Antibody Fv variants against CowN

The target is the N(2)-fixation sustaining protein CowN from Paramagnetospirillum magneticum.

Target sequence: MTATTQADRYISFSGIDCDGNAKIVLERVVALVALPEYANCFWDRFLIRLAEADKVGARKADELCLACSNTYYIEELFEAAGDEMGLAALRRLEDECC

Starting antibody Fv, numbered sequentially along each of its heavy and light chains: VH: EVQLVQSGAEVKKPGSSVKVSCKASGGILYYQYVSWVRQAPGQGLEWMGAIWRLLDTTNYAQKFQGRVTITADESTSTAYMELSSLRSEDTAVYYCARALAFGHPSDYWGQGTLVTVSS VL: NFMLTQPHSVSESPGKTVTISCTRSSGEFGGRFLQWYQQRPGSAPTTVIYEADKRASGVPDRFSGSIDSSSNSASLTISGLKTEDEADYYCQSIDFEVPDLVFGGGTKLTVL

Backbone model:
């Protein structure tokens, strides 16, 4: 139990990339809310915040914070769209980085 | 508070190419939809194409397909439009414009770049 | 695969009201994706109306937008017309089947 399980957990921990995890989620969010059926005032404001976090000189942590602060709304979006890959990426982000 | 600053006016011979730059100050181009729109003297706005780096897509109006190339460099926050095989009817002011995503208004426009094609 | 048709020009006196139309050739307007731009001579266009009826930041409330389904057209209305409103006005929509922006031909507004 301990030796094999510890090695697997160690390898998993050593591979965590929270900025990459957030980017995967955010890319899927933007692609969906560009579509008419998902566009609304909330996501418009979200896109403004994302643009501010994405400008030259901004910290990568700003994107991660934006994603982690909105996981409830991102989950609803992915569920509404049937985006199973998005939901898996979101769960990974939540578990490992938020 | 995004500003789009374009390269300066150019005078070109028929058959040559022009490449216009559009630098976004205070913004970055990865998530955002960037269009190129031109306006011939006394004429209306004509959409040429757009780039959306998020989806790694570039779309061109059919009229310009094969002559126009739109690119972007995230590290310098600069978009480029290159038009080849220039003709006199390509004389126009060329604008870049940014939207937060496809389907959103073009809420920031560059100052325009006059390209004059004459022999 | 559609066109947006605008009158070439309109004119009216200061203090009066003008309406600029934008007629879609086929299919129905999705109002969320209809914009109006103002372009003064020598300047780049600026957004005045987005999502058919929402004013962009800094745009006076005498500017308004609407859609009329019965005529398949959108309208930009400017009340209390001022000489500074003299400009070219463009409607713009999107084509989701060929993901392009579509501009109307433009309308020159003269304030006499």
């Amino acid at each position: 139990m301990t030796a094999t399980t510890q090695a697997d957990r160690y390898i998993s921990f050593s591979g965590i990339d929270c900025d990459g995890n957030a980017k995967i989620v955010l890319e899927r969010v933007v692609a969906l809310v560009a579509l008419p059926e998902y566009a609304n005032c909330f996501w418009d404001r979200f896109l403004i915040r994302l643009a501010e976090a994405d400008k030259v000189g901004a910290r990568k942590a700003d994107e991660l914070c934006l994603a982690c602060s909105n996981t409830y709304y991102i989950e609803e979006l992915f569920e509404a769209a049937g985006d199973e890959m998005g939901l898996a990426a979101l769960r990974r982000l939540e578990d490992e980085c938020c | 508070e995004v500003q789009l600053v374009q390269s300066g006016a150019e005078v070109k011979k028929p058959g040559s190419s022009v490449k216009v730059s559009c630098k976004a100050s205070g913004g970055i181009l990865y998530y955002q939809y960037v269009s190129w729109v031109r306006q011939a003297p006394g004429q209306g706005l004509e959409w040429m194409g757009a780039i959306w780096r998020l989806l790694d897509t570039t779309n061109y109006a059919q009229k310009f397909q094969g002559r126009v190339t739109i690119t972007a460099d995230e590290s310098t926050s600069t978009a480029y439009m290159e038009l080849s095989s220039l003709r006199s009817e390509d004389t126009a002011v060329y604008y870049c414009a940014r939207a937060l995503a496809f389907g959103h208004p073009s809420d920031y426009w560059g100052q325009g770049t006059l390209v004059t094609v004459s022999s | 695969n559609f066109m947006l048709t605008q009158p070439h020009s309109v004119s009216e006196s200061p203090g009066k009201t003008v309406t600029i139309s934008c007629t879609r050739s086929s299919g129905e307007f999705g109002g969320r994706f209809l914009q109006w731009y103002q372009q003064r001579p020598g300047s780049a266009p600026t957004t005045v109306i987005y999502e058919a009826d929402k004013r962009a930041s800094g745009v006076p409330d005498r500017f308004s937008g609407s859609i009329d389904s019965s005529s398949n057209s959108a309208s930009l209305t400017i009340s209390g017309l001022k000489t500074e409103d003299e400009a070219d006005y463009y409607c713009q929509s999107i084509d989701f089947e060929v993901p392009d922006l579509v501009f109307g031909g433009g309308t020159k507004l003269t304030v006499l």

All structures and effects on binding described here come from computation rather than experiment.

The first candidate, heavy Gln32 to Glu, scores level with the starting design, which remains the running best. The glutamine, in CDR-H1, only grazes target Ala51. Glutamate is similar in size but brings a negative charge near target Asp54. Any repulsion appears to be mild, or is offset by new contacts elsewhere, such as that between heavy Leu54 and target Ala31.

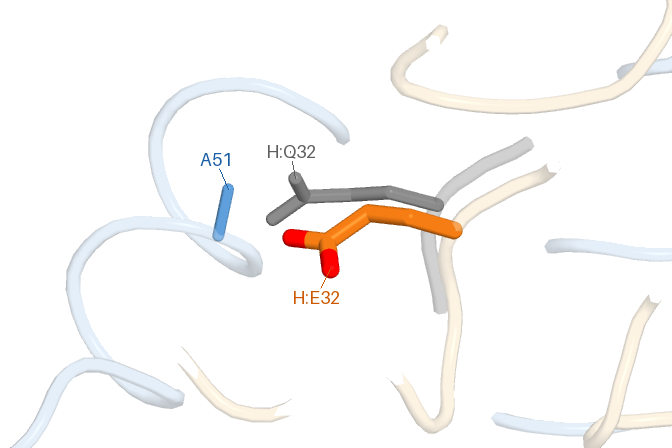
Heavy Gln32 to Glu beside target Ala51, with the old side chain in gray, the new one in orange and the target in blue. Dashes in these pictures mark polar contacts in a single prediction; the text goes by what most predictions agree on, which may be fewer bonds.

Mutating heavy Trp52 to Ile together with heavy Leu100 to Ala is expected to reduce affinity, and neither mutation is kept. In the running best, the CDR-H2 tryptophan lies against target Val30 and Ala34, while the CDR-H3 leucine meets target Leu47 and Ile48. The candidate cannot be placed reliably on the target, so its own contacts are unknown. Smaller side chains probably cover these hydrophobic helical patches less well, although the cost cannot be divided between the two mutations.

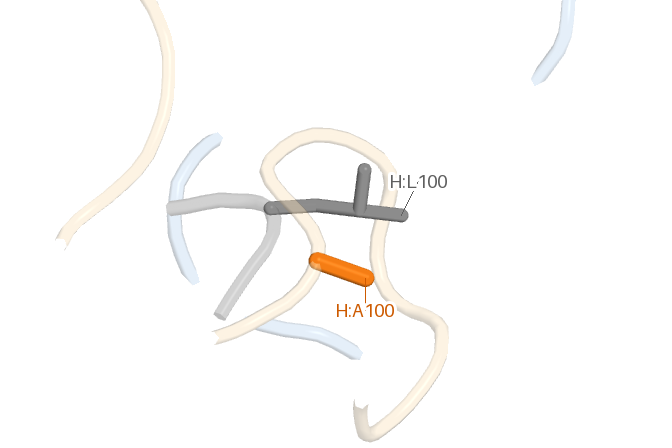
Heavy Leu100 to Ala, with the previous binder superimposed on the new pose.

A candidate combining heavy Ile28 to Phe with heavy His104 to Tyr is equivalent to the running best by the score and is set aside. The CDR-H1 isoleucine rests against target Asp54 and Lys55, whereas phenylalanine only brushes Asp54. In CDR-H3, tyrosine preserves the histidine's hydrogen bond to target Asp44 and its contact with target Leu47, so one polar ring seems able to stand in for another. Light Arg32 meanwhile exchanges its salt bridge with target Asp44 for a hydrogen bond to the backbone of target Ala39.

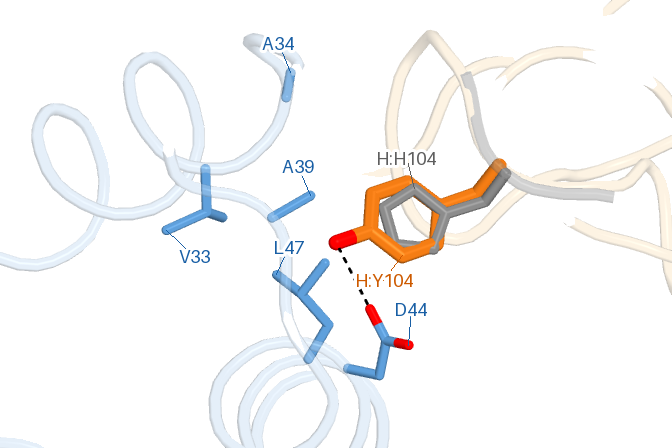
Heavy His104 to Tyr, with target Val33, Ala34, Ala39, Asp44 and Leu47.

Heavy Trp52 to Tyr, made alone, scores below the running best, so the tryptophan stays. Its broad indole ring spans target Val30 and Ala34, one helical turn apart, while the model with tyrosine is too uncertain to assign contacts. Aromatic character alone appears insufficient here, perhaps because the smaller, more polar phenol ring cannot cover the same nonpolar surface.

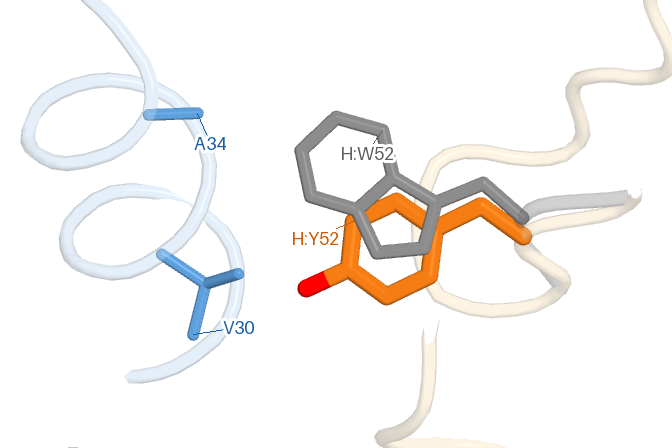
Heavy Trp52 to Tyr beside target Val30 and Ala34.

The pairing of heavy Gln32 to Tyr with heavy His104 to Arg is far superior by the score and becomes the running best. Tyrosine settles against target Ala51, which glutamine hardly reaches. Where histidine offers a hydrogen bond to target Asp44 and touches target Leu47, arginine forms a salt bridge with Asp44 and hydrogen bonds to the backbone of target Val33 and Ala34. Its long, positively charged side chain is well suited to linking a carboxylate with carbonyls at the end of a helix.

The binder also shifts on the target. Heavy Tyr31 gains contact with target Ala51, and heavy Leu55 with target Glu27 and Val30, while heavy Tyr30 loses its hydrogen bond to target Glu27. With two mutations and a rearranged interface, the gain cannot be assigned to either one.

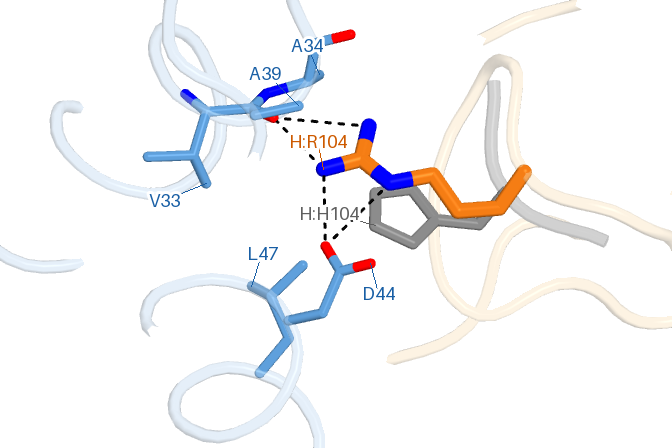
Heavy His104 to Arg among target Val33, Ala34, Ala39, Asp44 and Leu47.

On this new background, light Arg32 to Ala is expected to reduce affinity greatly and is not retained. The CDR-L1 arginine lies against Ala39 in a target loop, and no dependable arrangement of the complex emerges without it. Alanine removes both reach and positive charge. The charge may matter because acidic target Asp44 is nearby and pairs with this arginine in the starting design.

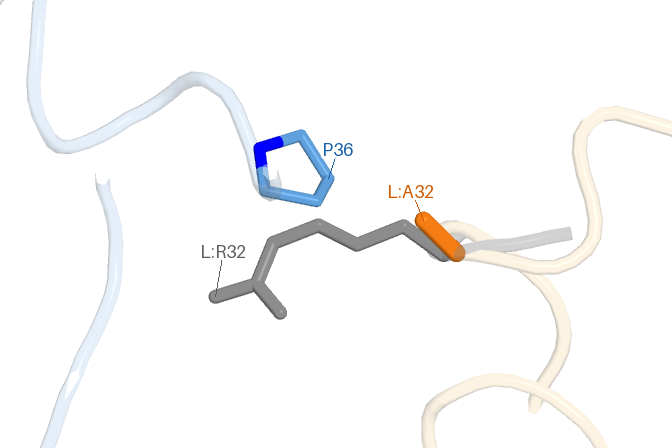
Light Arg32 to Ala near target Pro36, with the previous binder overlaid on the new pose.

The candidate carrying light Val98 to Thr scores far below the running best and is dropped. This CDR-L3 mutation replaces a methyl group with a hydroxyl, and neither residue makes lasting contact with the target. Elsewhere, heavy Arg104 loses its hydrogen bond to the backbone of target Ala34, and light Arg32 gains one to the backbone of target Asn40. These small changes do not explain so large a decline.

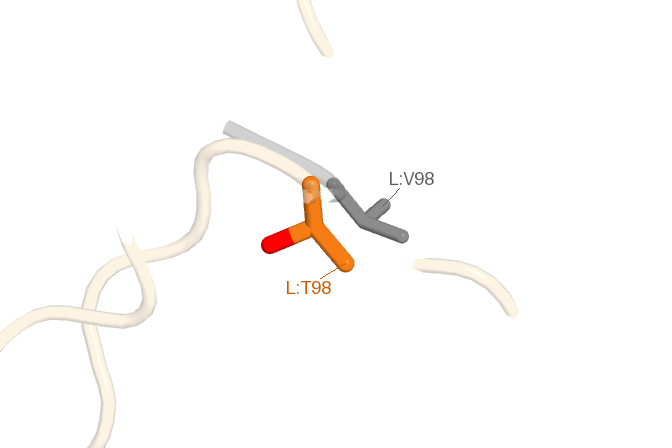
Light Val98 to Thr, with no target residue near enough to be shown.

Heavy Tyr31 to Phe combined with light Phe33 to Ile is far inferior by the score, leaving the running best unchanged. The CDR-H1 tyrosine contacts target Leu50, Ala51, Asp54 and Arg59 and forms a hydrogen bond with target Glu63. The CDR-L1 phenylalanine covers target Ala34, Leu35, Pro36 and Ala39. How the candidate sits on the target is uncertain, but it lacks the hydroxyl for that hydrogen bond and the flat ring over the loop. Either loss, or both, could be responsible.

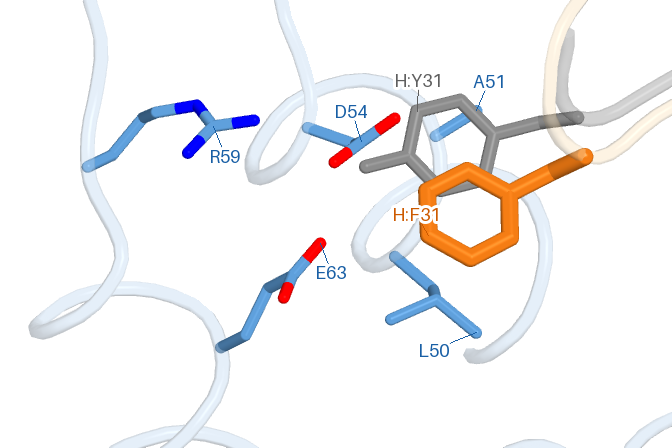
Heavy Tyr31 to Phe, with target Leu50, Ala51, Asp54, Arg59 and Glu63.

Light Phe33 to Trp is expected to leave affinity about the same, and phenylalanine is retained. Tryptophan keeps the contacts with target Pro36 and Ala39 but trades packing against target Ala34 and Leu35 for a hydrogen bond to the Ala34 backbone. The loop thus seems to accept either aromatic ring. Heavy Ile28 also loses its contact with target Asp54, at no evident net cost.

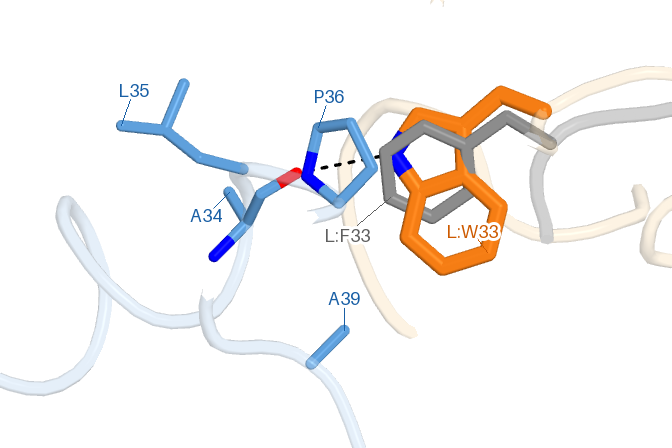
Light Phe33 to Trp against target Ala34, Leu35, Pro36 and Ala39.

Heavy Ile28 to Gly scores above the running best and is carried forward. Isoleucine leans on target Asp54, which glycine scarcely contacts, and nearby heavy Tyr31 now adds packing against target Glu63. A hydrophobic side chain probably earns little beside a carboxylate, and glycine may give CDR-H1 the freedom to seat the tyrosine more closely. That reading is consistent with the lack of gain in the earlier candidate containing phenylalanine here.

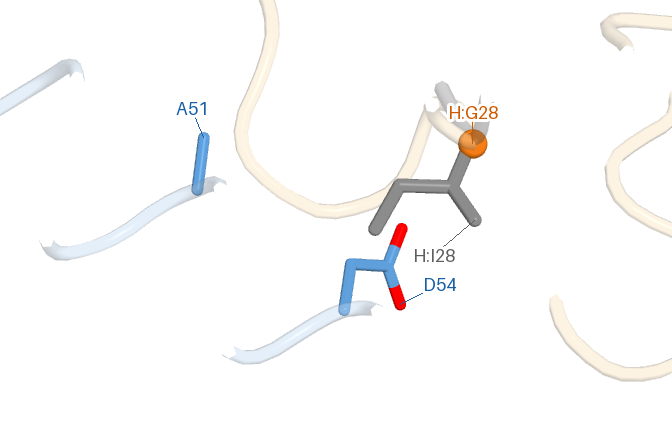
Heavy Ile28 to Gly near target Ala51 and Asp54.

The mutation of heavy Leu54 to Phe is expected to enhance affinity, and this candidate becomes the running best. Leucine at this CDR-H2 position reaches only target Val30, whereas phenylalanine also meets target Lys23, Leu26, Glu27 and Leu50. The larger ring plausibly fills a space between two helices, lined by hydrophobic residues and the aliphatic portions of charged ones. This seems to outweigh the lost contact between light Phe33 and target Ala34.

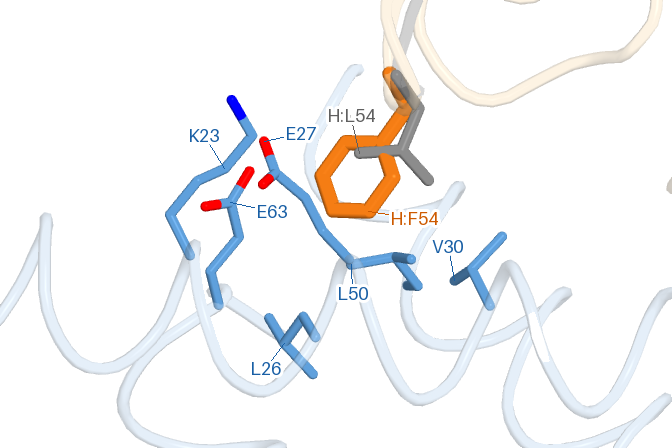
Heavy Leu54 to Phe among target Lys23, Leu26, Glu27, Val30, Leu50 and Glu63.

With heavy Arg104 to Leu, the candidate is inferior by the score, so arginine is kept. Leucine can form neither the salt bridge with target Asp44 nor the hydrogen bonds to the backbone of target Val33 and Ala34, and it only skims target Asp44 and Leu47. Heavy Phe102 gains contact with target Ala34, but heavy Tyr30 loses a hydrogen bond to target Lys23. The result suggests that the site prefers a hydrogen bond donor, a property shared by histidine, tyrosine and arginine.

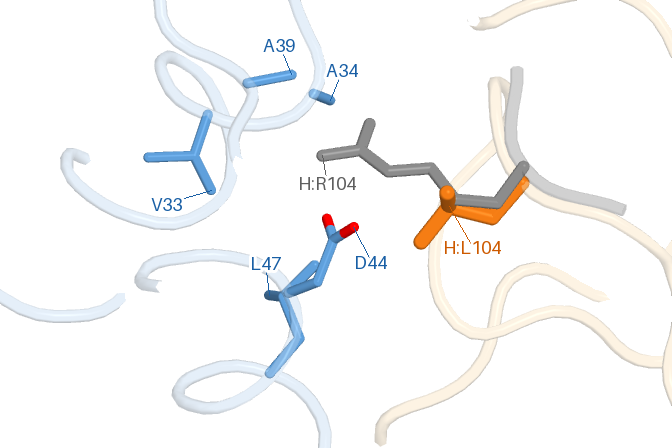
Heavy Arg104 to Leu, with target Val33, Ala34, Ala39, Asp44 and Leu47.

Heavy Leu100 to Ile scores on a par with the running best and is not adopted. Both isomers lie against target Leu47 and Ile48, although only leucine also touches target Asp44. Light Arg32 adds hydrogen bonds to the backbone of target Pro36 and Ala39. Covering the hydrophobic pair appears to matter more than where the side chain branches.

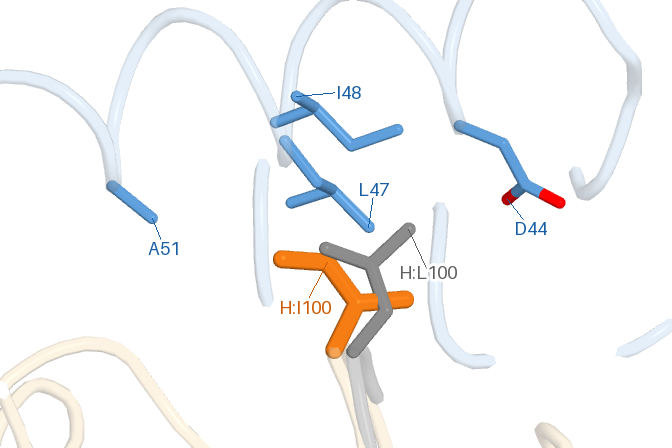
Heavy Leu100 to Ile beside target Asp44, Leu47, Ile48 and Ala51.

For heavy Gly27 to His, predicted affinity is essentially unchanged, and the running best stands. This CDR-H1 glycine makes only glancing contact with target Asp54, and histidine finds no consistent partner on the target. The position probably lies at the rim of the interface, where the added ring has little effect.

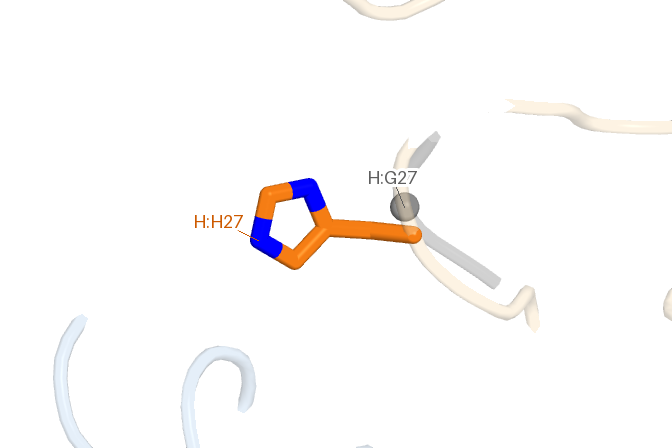
Heavy Gly27 to His, with no target residue close enough to appear.

The best design overall is the candidate that introduces heavy Leu54 to Phe, which also carries heavy Ile28 to Gly, Gln32 to Tyr and His104 to Arg. Its light chain is unchanged. It scores far above the starting design, and its interface is modelled with confidence.

Final sequences: VH: EVQLVQSGAEVKKPGSSVKVSCKASGGGLYYYYVSWVRQAPGQGLEWMGAIWRFLDTTNYAQKFQGRVTITADESTSTAYMELSSLRSEDTAVYYCARALAFGRPSDYWGQGTLVTVSS VL: NFMLTQPHSVSESPGKTVTISCTRSSGEFGGRFLQWYQQRPGSAPTTVIYEADKRASGVPDRFSGSIDSSSNSASLTISGLKTEDEADYYCQSIDFEVPDLVFGGGTKLTVL

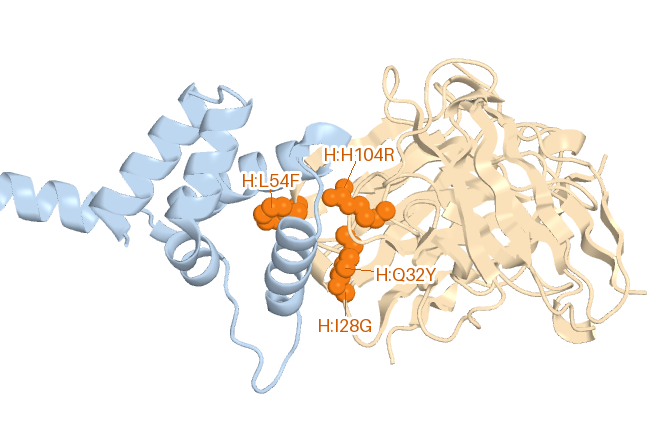
The final complex, with the target in pale blue, the binder in pale orange and the side chains that differ from the start as orange spheres.

Against CowN, the predictions favor large hydrophobic side chains on the helices. These are tryptophan at heavy 52 over target Val30 and Ala34, phenylalanine at heavy 54 against target Leu26, Val30 and Leu50, and leucine or isoleucine at heavy 100 on target Leu47 and Ile48. Around target Asp44 they favor arginine at both heavy 104 and light 32, while phenylalanine or tryptophan at light 33 covers the loop at target Pro36. Tyrosines at heavy 31 and 32 engage the region of target Ala51, the former also hydrogen bonding to target Glu63, although support for each comes only from paired mutations. Glycine is preferred to isoleucine at heavy 28.

The predictions argue against shrinking heavy Trp52, replacing either arginine with a nonpolar residue, or removing the hydroxyl of heavy Tyr31 together with the ring of light Phe33. They also favor valine over threonine at light 98, even though that position makes no persistent contact with the target.